The target was a bacterial addiction module antidote protein of the HigA family.

Target sequence: MIPEFAGTAESVSRDEGLYRPHPGDVFKRRCLSKSRLKQPEIAALMGISPKHLSRFINGHVSVQIELARKLESVTNISAAAWLNYQNAYDLYKTSSSKPAKQLIYG

Starting nanobody (VHH), numbered sequentially along the chain: QVQLVESGGGLVQPGGSLRLSCAASRSLSEFAYVGWYRQAPGKERESVASHINGETILYADSVKGRFTISRDNAKNTVYLQMNSLKPEDTAVYYCTTVSRGSLIESWGQGTQVTVSS

Predicted starting complex, target first:
Amino acid sequence: MIPEFAGTAESVSRDEGLYRPHPGDVFKRRCLSKSRLKQPEIAALMGISPKHLSRFINGHVSVQIELARKLESVTNISAAAWLNYQNAYDLYKTSSSKPAKQLIYG
Amino acid sequence: QVQLVESGGGLVQPGGSLRLSCAASRSLSEFAYVGWYRQAPGKERESVASHINGETILYADSVKGRFTISRDNAKNTVYLQMNSLKPEDTAVYYCTTVSRGSLIESWGQGTQVTVSS
């Protein structure tokens, strides 16, 4: 047992149950809403198809490293932050089915 | 600081043609985006044609088949050939760019295009 971590696994689990939007929703609300460019222009700047961008915005495409770098290239939000949005969403979506805790140490 | 100077606007009858030019003070290779916007009186500024990353060309649906964006890299100049002009094309046309990396936007002062019988 490692007793002295702030933000224990249990504490992190409670935060994981709170609603977290898909990163595409974050992009739509915080980035796209401020842009004068239309989705096809943004997709071209990112080097992806308009369909791929649309699917991301609508929650059908997850952020991986390559997409995170492309999002960073067209926003003031880092690739790491985009990956964190995705991780938060994924943990939220699986919070009701997470495995029972079974420590492999102490 | 990028300077963009548009020229080639004017008065033309419906069905006519105009060619707009936009001379940039820097190499076009420095831009991730070069393109044309227009703004009619009382309306929002809208994208007309764009050339993105030297590869992708996009047009507004209302101008497809009538307008052609092109460029001359040696002259640092972007063009908009406008054919089959209609009264609804009447607007101030702006050359605009977005710099690679920094994503800084630059705009010309605009050139008036008037299509009227």

All structures and binding outcomes here are computed predictions, not measurements.

## Mutant 1

With p.Tyr33Phe/p.Gly101Arg, the nanobody ranked lower than the starting design, which served as the reference. The edits removed a hydroxyl from CDR1 and added a long, positive side chain to CDR3. Neither design could be placed reliably on the target, so contacts could not explain the result.

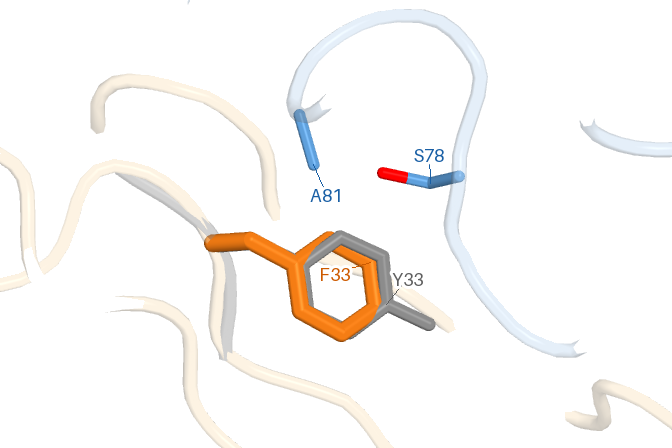
The p.Tyr33Phe edit near target Ser78 and Ala81, with the old binder overlaid on the new pose (old side chain gray, new orange, target residues blue). The close-ups each come from a single predicted structure, whose polar contacts are dashed; the discussion ignores those that don't recur across predictions.

## Mutant 2

The pair p.Tyr33Met/p.Glu105Arg was computed to be unfavorable. It exchanged a CDR1 ring for a flexible chain and reversed a charge in CDR3. The binding mode remained uncertain, and neither edit was kept.

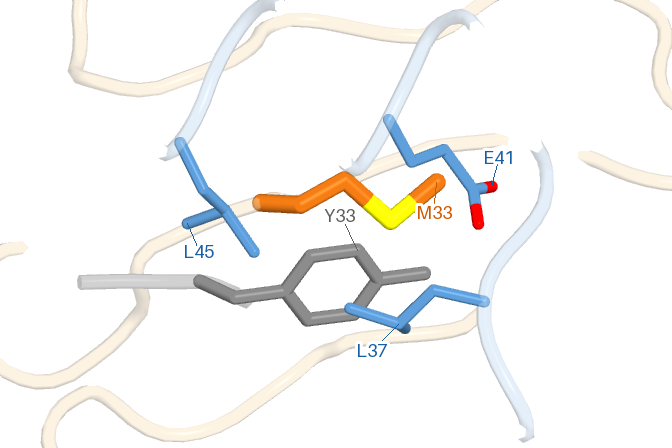
The p.Tyr33Met edit with target Leu37, Glu41 and Leu45.

## Mutant 3

Predicted affinity was lower for p.Ala32Phe/p.Tyr33Arg. These edits put a bulky ring and a positive charge side by side in CDR1. Without a trustworthy pose, the loss could not be traced to any contact.

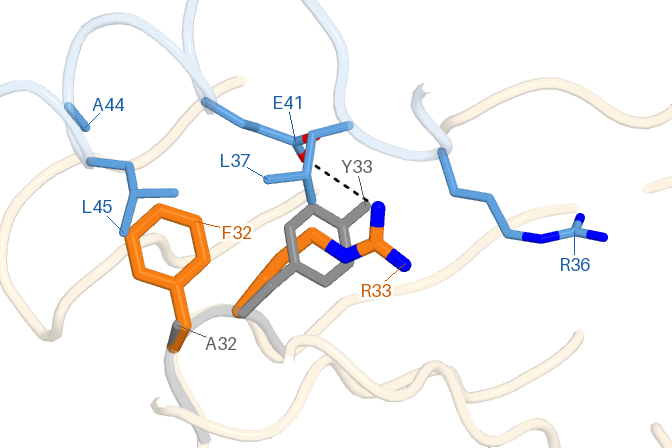
The p.Ala32Phe/p.Tyr33Arg edits near target Leu37, Glu41 and Leu45, with the old binder overlaid on the new pose.

## Mutant 4

The p.Ala32Trp/p.Val98Gln mutant ranked lower than the reference. A CDR1 methyl group became a large indole, while a hydrophobic CDR3 residue became polar. Again, the model gave no dependable interface to interpret.

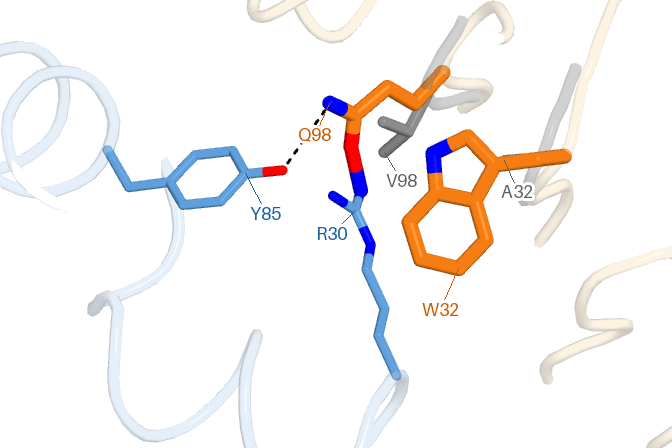
The p.Ala32Trp/p.Val98Gln edits near target Arg30 and Tyr85, with the old binder overlaid on the new pose.

## Mutant 5

Combining p.Leu58Thr/p.Thr96Gln lowered predicted affinity. CDR2 lost some hydrophobic surface and CDR3 gained a longer polar side chain. The pose was still unresolved, and the starting design remained the reference.

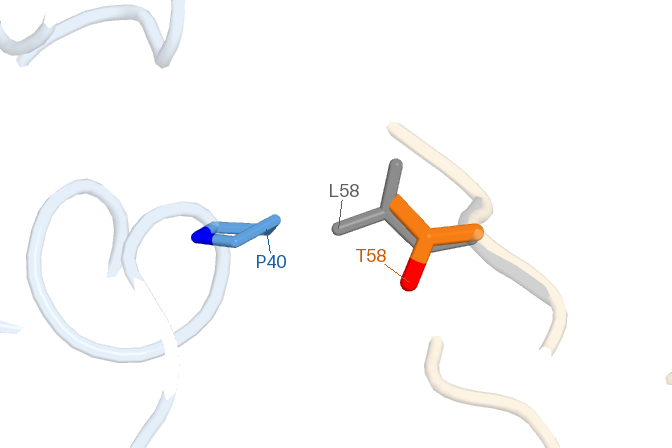
The p.Leu58Thr edit near target Pro40, with the old binder overlaid on the new pose.

## Mutant 6

The p.Thr56Val/p.Glu105Met mutant ranked far higher and became the reference. The nanobody now took a well-defined pose, with Val56 in CDR2 resting against target Ala44 and Met105 in CDR3 lying along target Arg36 and Leu37.

Both edits replaced polar groups with nonpolar ones, which cost less to bury. Methionine plausibly suited the leucine and the hydrocarbon stem of the arginine, although neither edit was tested alone and the credit could not be divided.

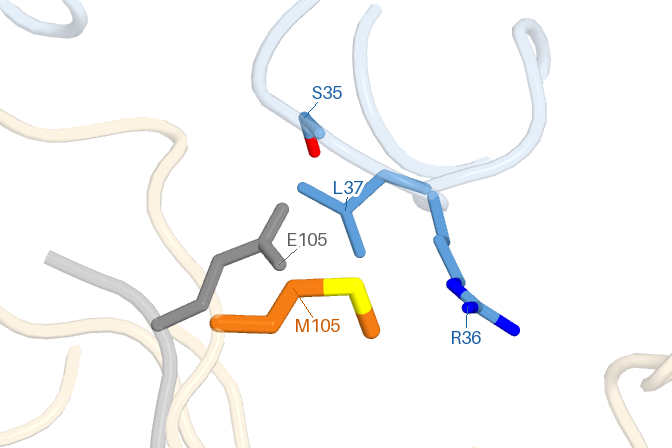
The p.Glu105Met edit near target Ser35, Arg36 and Leu37, with the old binder overlaid on the new pose.

## Mutant 7

The single edit p.Gly101Leu was computed to be strongly unfavorable. In the reference, Gly101 in CDR3 made a backbone-to-backbone hydrogen bond with target Ser73. With leucine, the nanobody no longer docked convincingly. The loop, as arranged in this reference, may have relied on glycine's small size or backbone freedom.

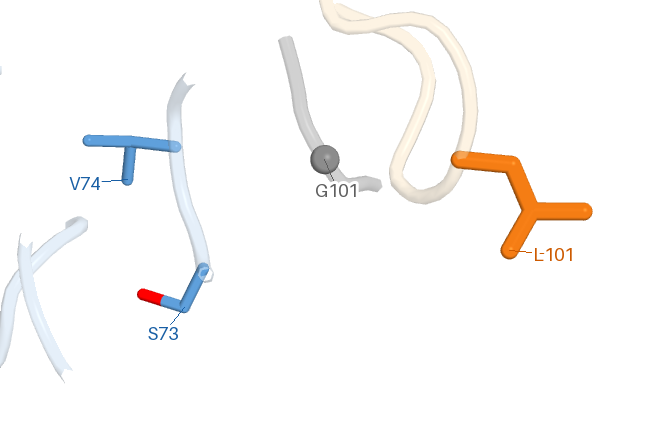
The p.Gly101Leu edit near target Ser73 and Val74, with the mutant superimposed on the reference pose.

## Mutant 8

Predicted affinity was much lower with p.Gly101Tyr. The pose in which Gly101 bonded to target Ser73 gave way to an uncertain one. An aromatic ring with a hydroxyl thus fared like leucine, suggesting that added bulk was hard to accommodate in this background.

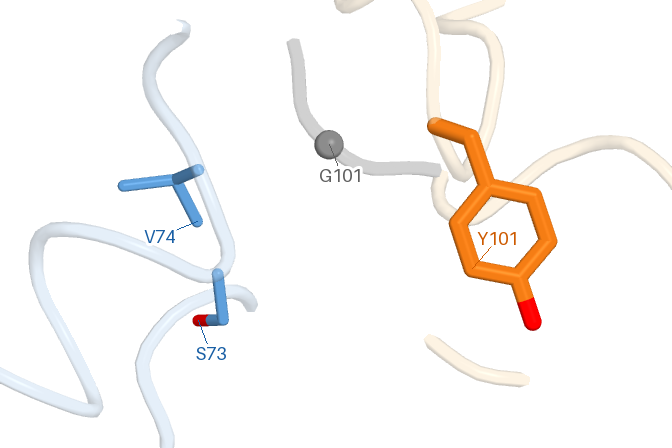
The p.Gly101Tyr edit near target Ser73 and Val74, with the mutant superimposed on the reference pose.

## Mutant 9

The p.Tyr33Met/p.Leu103Phe mutant ranked far lower. Met33 kept tyrosine's packing against target Leu37 and Glu41, but not its hydrogen bond to Glu41. In CDR3, Leu103 had nestled among target Phe27, Ile42 and Val74, with its backbone bonded to Ser35 and Val74. Phe103 only leaned on Ser35 and Val74.

Binder Tyr37, Asn53 and Gly101 also lost hydrogen bonds to the target backbone, while Ser50 gained one to target Glu41. The ring probably fitted the hydrophobic patch less well than leucine, though its effect was not isolated.

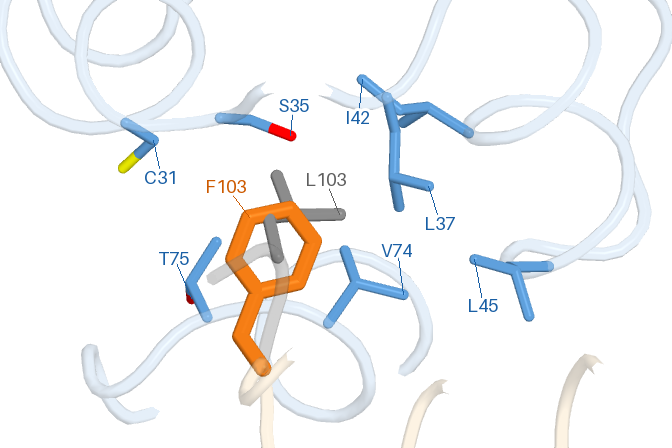
The p.Leu103Phe edit with target Cys31, Ser35, Ile42 and Val74.

## Mutant 10

Together, p.Ala32Arg/p.Leu103Lys were computed to be highly unfavorable. Ala32 had only grazed target Leu45, whereas Arg32 pressed against it and bonded to the backbone of target Ser73. Lys103 left target Phe27 and Ile42 to lie along Ser73 to Thr75, bonding to the backbone of Glu72 and Thr75.

The nanobody shifted, gaining contacts through Ser50 and Ile57, but its Tyr33 lost hold of target Glu41. A likely lesson was that new polar contacts need not repay the loss of a hydrophobic anchor.

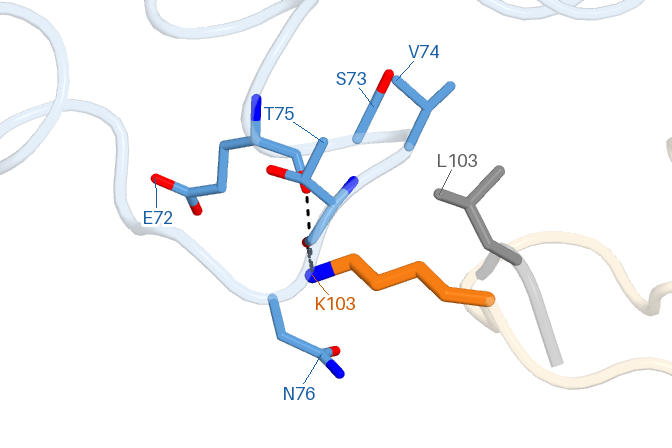
The p.Leu103Lys edit near target Glu72 to Asn76, with the old binder overlaid on the new pose.

## Mutant 11

On its own, p.Tyr33Phe raised predicted affinity and was carried into the reference. The ring still lay against target Leu37 and Glu41, the hydrogen bond to Glu41 disappeared, and binder Leu103 gained contact with target Leu37. The hydroxyl's bond may not have covered the cost of removing it from water. The same edit had been part of the lower-ranked mutant 1, with a partner edit and a different background.

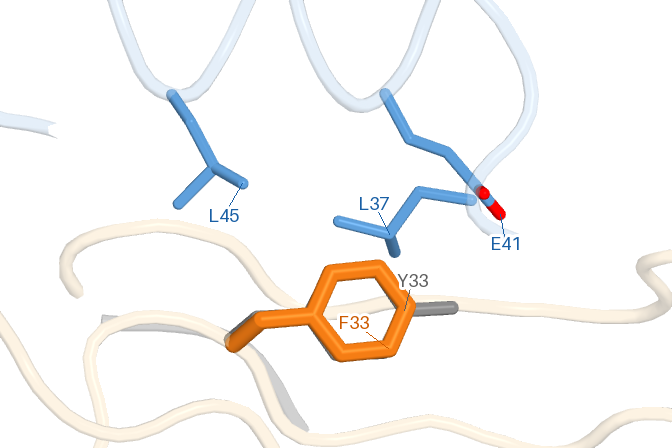
The p.Tyr33Phe edit with target Leu37, Glu41 and Leu45.

## Mutant 12

Adding p.Gly101Arg made the design rank far lower. Glycine's backbone bond to target Ser73 had belonged to a clear binding mode, and none emerged with arginine. As with leucine and tyrosine, the surrounding structure seemed unable to take a large side chain here.

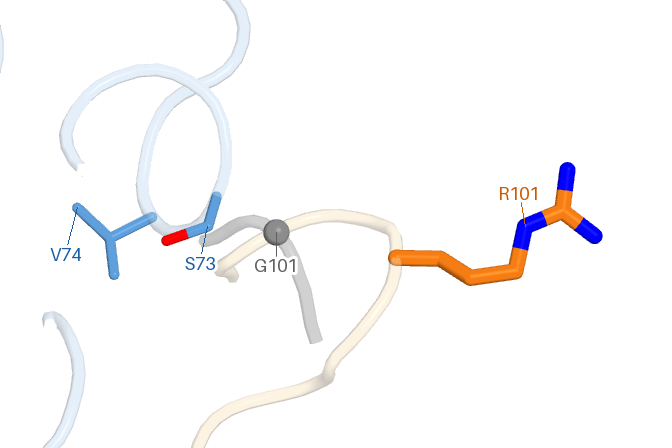
The p.Gly101Arg edit near target Ser73 and Val74, with the mutant superimposed on the reference pose.

## Mutant 13

For p.Ser50Arg/p.Gly101Met, predicted affinity was sharply lower. Ser50 in CDR2 had made only glancing contact with target Glu41, and Gly101 had bonded to target Ser73. Arginine could in principle pair with that glutamate, but the mutant had no reliable pose to support such a pairing. Either enlargement might have caused the loss.

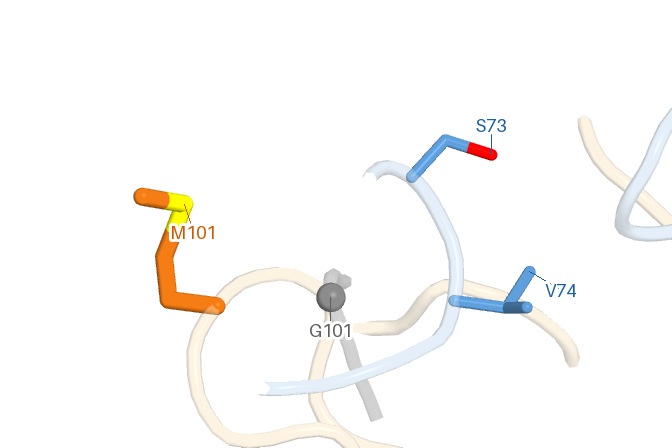
The p.Gly101Met edit near target Ser73 and Val74, with the mutant superimposed on the reference pose.

## Mutant 14

The combination p.Ala32Pro/p.Leu58Phe was computed to be very unfavorable. Pro32 sat against target Leu45 more fully than alanine had, and binder Phe33 now reached it too. However, Leu58 in CDR2 had covered target Pro40 and Glu41, while Phe58 merely brushed Glu41.

Framework Tyr37 lost its hydrogen bonds to target Glu41 and the Lys38 backbone, although it gained packing against Arg36 and binder Ser50 bonded to Glu41. The disruption around this glutamate plausibly outweighed the gains at Leu45.

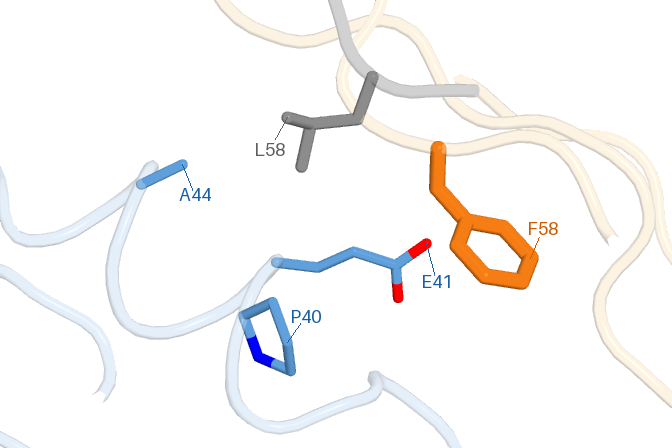
The p.Leu58Phe edit with target Pro40, Glu41 and Ala44.

## Mutant 15

The p.Ala32Pro/p.Gly101Arg mutant ranked higher and became the reference. Pro32 and Phe33 again met target Leu45. Arg101 kept the backbone bond to target Ser73 and added one to Asn76, while its side chain lay against Glu72 and bonded to the backbone of Glu72 and Thr75. Binder Ser102 gained a backbone bond to target Val74, Leu103 traded target Leu37 for Cys31, and Tyr37 lost its bond to target Lys38.

This design differed from mutant 12 only by Pro32, so proline changed how Arg101 fared. Its rigid ring may have settled CDR1 in a way that let CDR3 accommodate arginine.

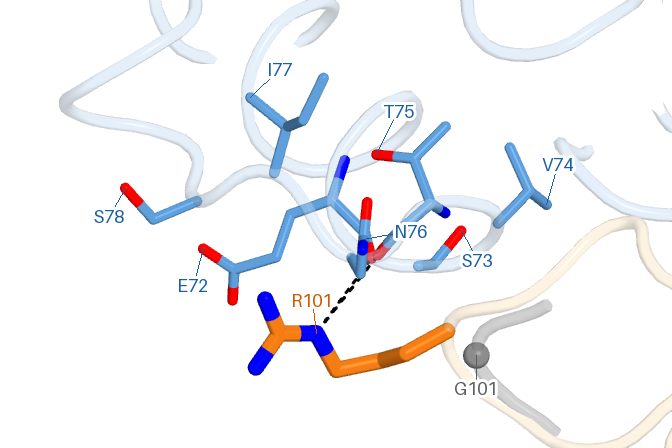
The p.Gly101Arg edit with target Glu72, Ser73, Thr75 and Asn76.

## Mutant 16

Predicted affinity was far lower with p.Phe33Trp/p.Arg101Lys. Trp33 touched target Leu37, Glu41 and Leu45, as phenylalanine had, and binder Ser50 gained a bond to Glu41. Lys101 retained the backbone bonds to target Ser73 and Asn76 and formed a salt bridge with Glu72, but lost arginine's packing and side-chain bonds to the target backbone.

Arginine's flat guanidinium group can reach several acceptors at once, which may have mattered more than a charge pair. The larger ring at position 33 could also have contributed.

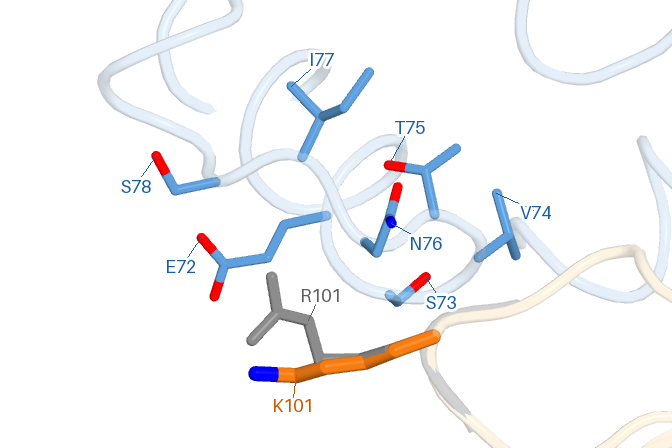
The p.Arg101Lys edit with target Glu72, Ser73, Thr75 and Asn76.

## The final design

Mutant 15 was the best overall, carrying p.Ala32Pro/p.Tyr33Phe/p.Thr56Val/p.Gly101Arg/p.Glu105Met. It ranked far higher than the starting design, and its interface was predicted with confidence.

Final sequence: QVQLVESGGGLVQPGGSLRLSCAASRSLSEFPFVGWYRQAPGKERESVASHINGEVILYADSVKGRFTISRDNAKNTVYLQMNSLKPEDTAVYYCTTVSRRSLIMSWGQGTQVTVSS

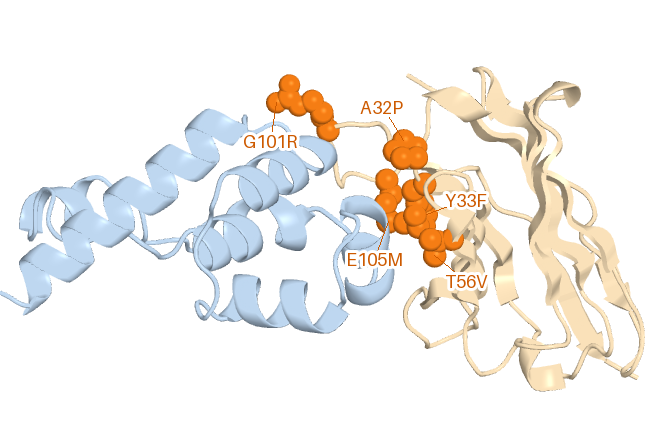
The final complex, with the target pale blue, the binder pale orange and side chains that differ from the start as orange spheres.

## What this target wants from a binder

In CDR3, the predictions favored leucine at 103 among target Phe27, Cys31, Ile42 and Val74, and a flexible nonpolar methionine at 105 along Arg36 and Leu37. Met105 arrived with Val56, which made no clear contact in the final model. Arginine at 101 engaged the target backbone from Glu72 to Asn76, but was favored only alongside Pro32.

In CDR1, the models preferred proline at 32 against target Leu45 and a plain phenyl ring at 33 across Leu37, Glu41 and Leu45. Target Glu41 was further held by packing from binder Ile52 and Leu58, and by hydrogen bonds from framework Tyr37 and Ser47.

The predictions argued against large side chains at 101 while Ala32 remained. They also disfavored designs with phenylalanine or lysine at 103, phenylalanine at 58, or Trp33 with Lys101, though each of those was tested only within a pair of edits.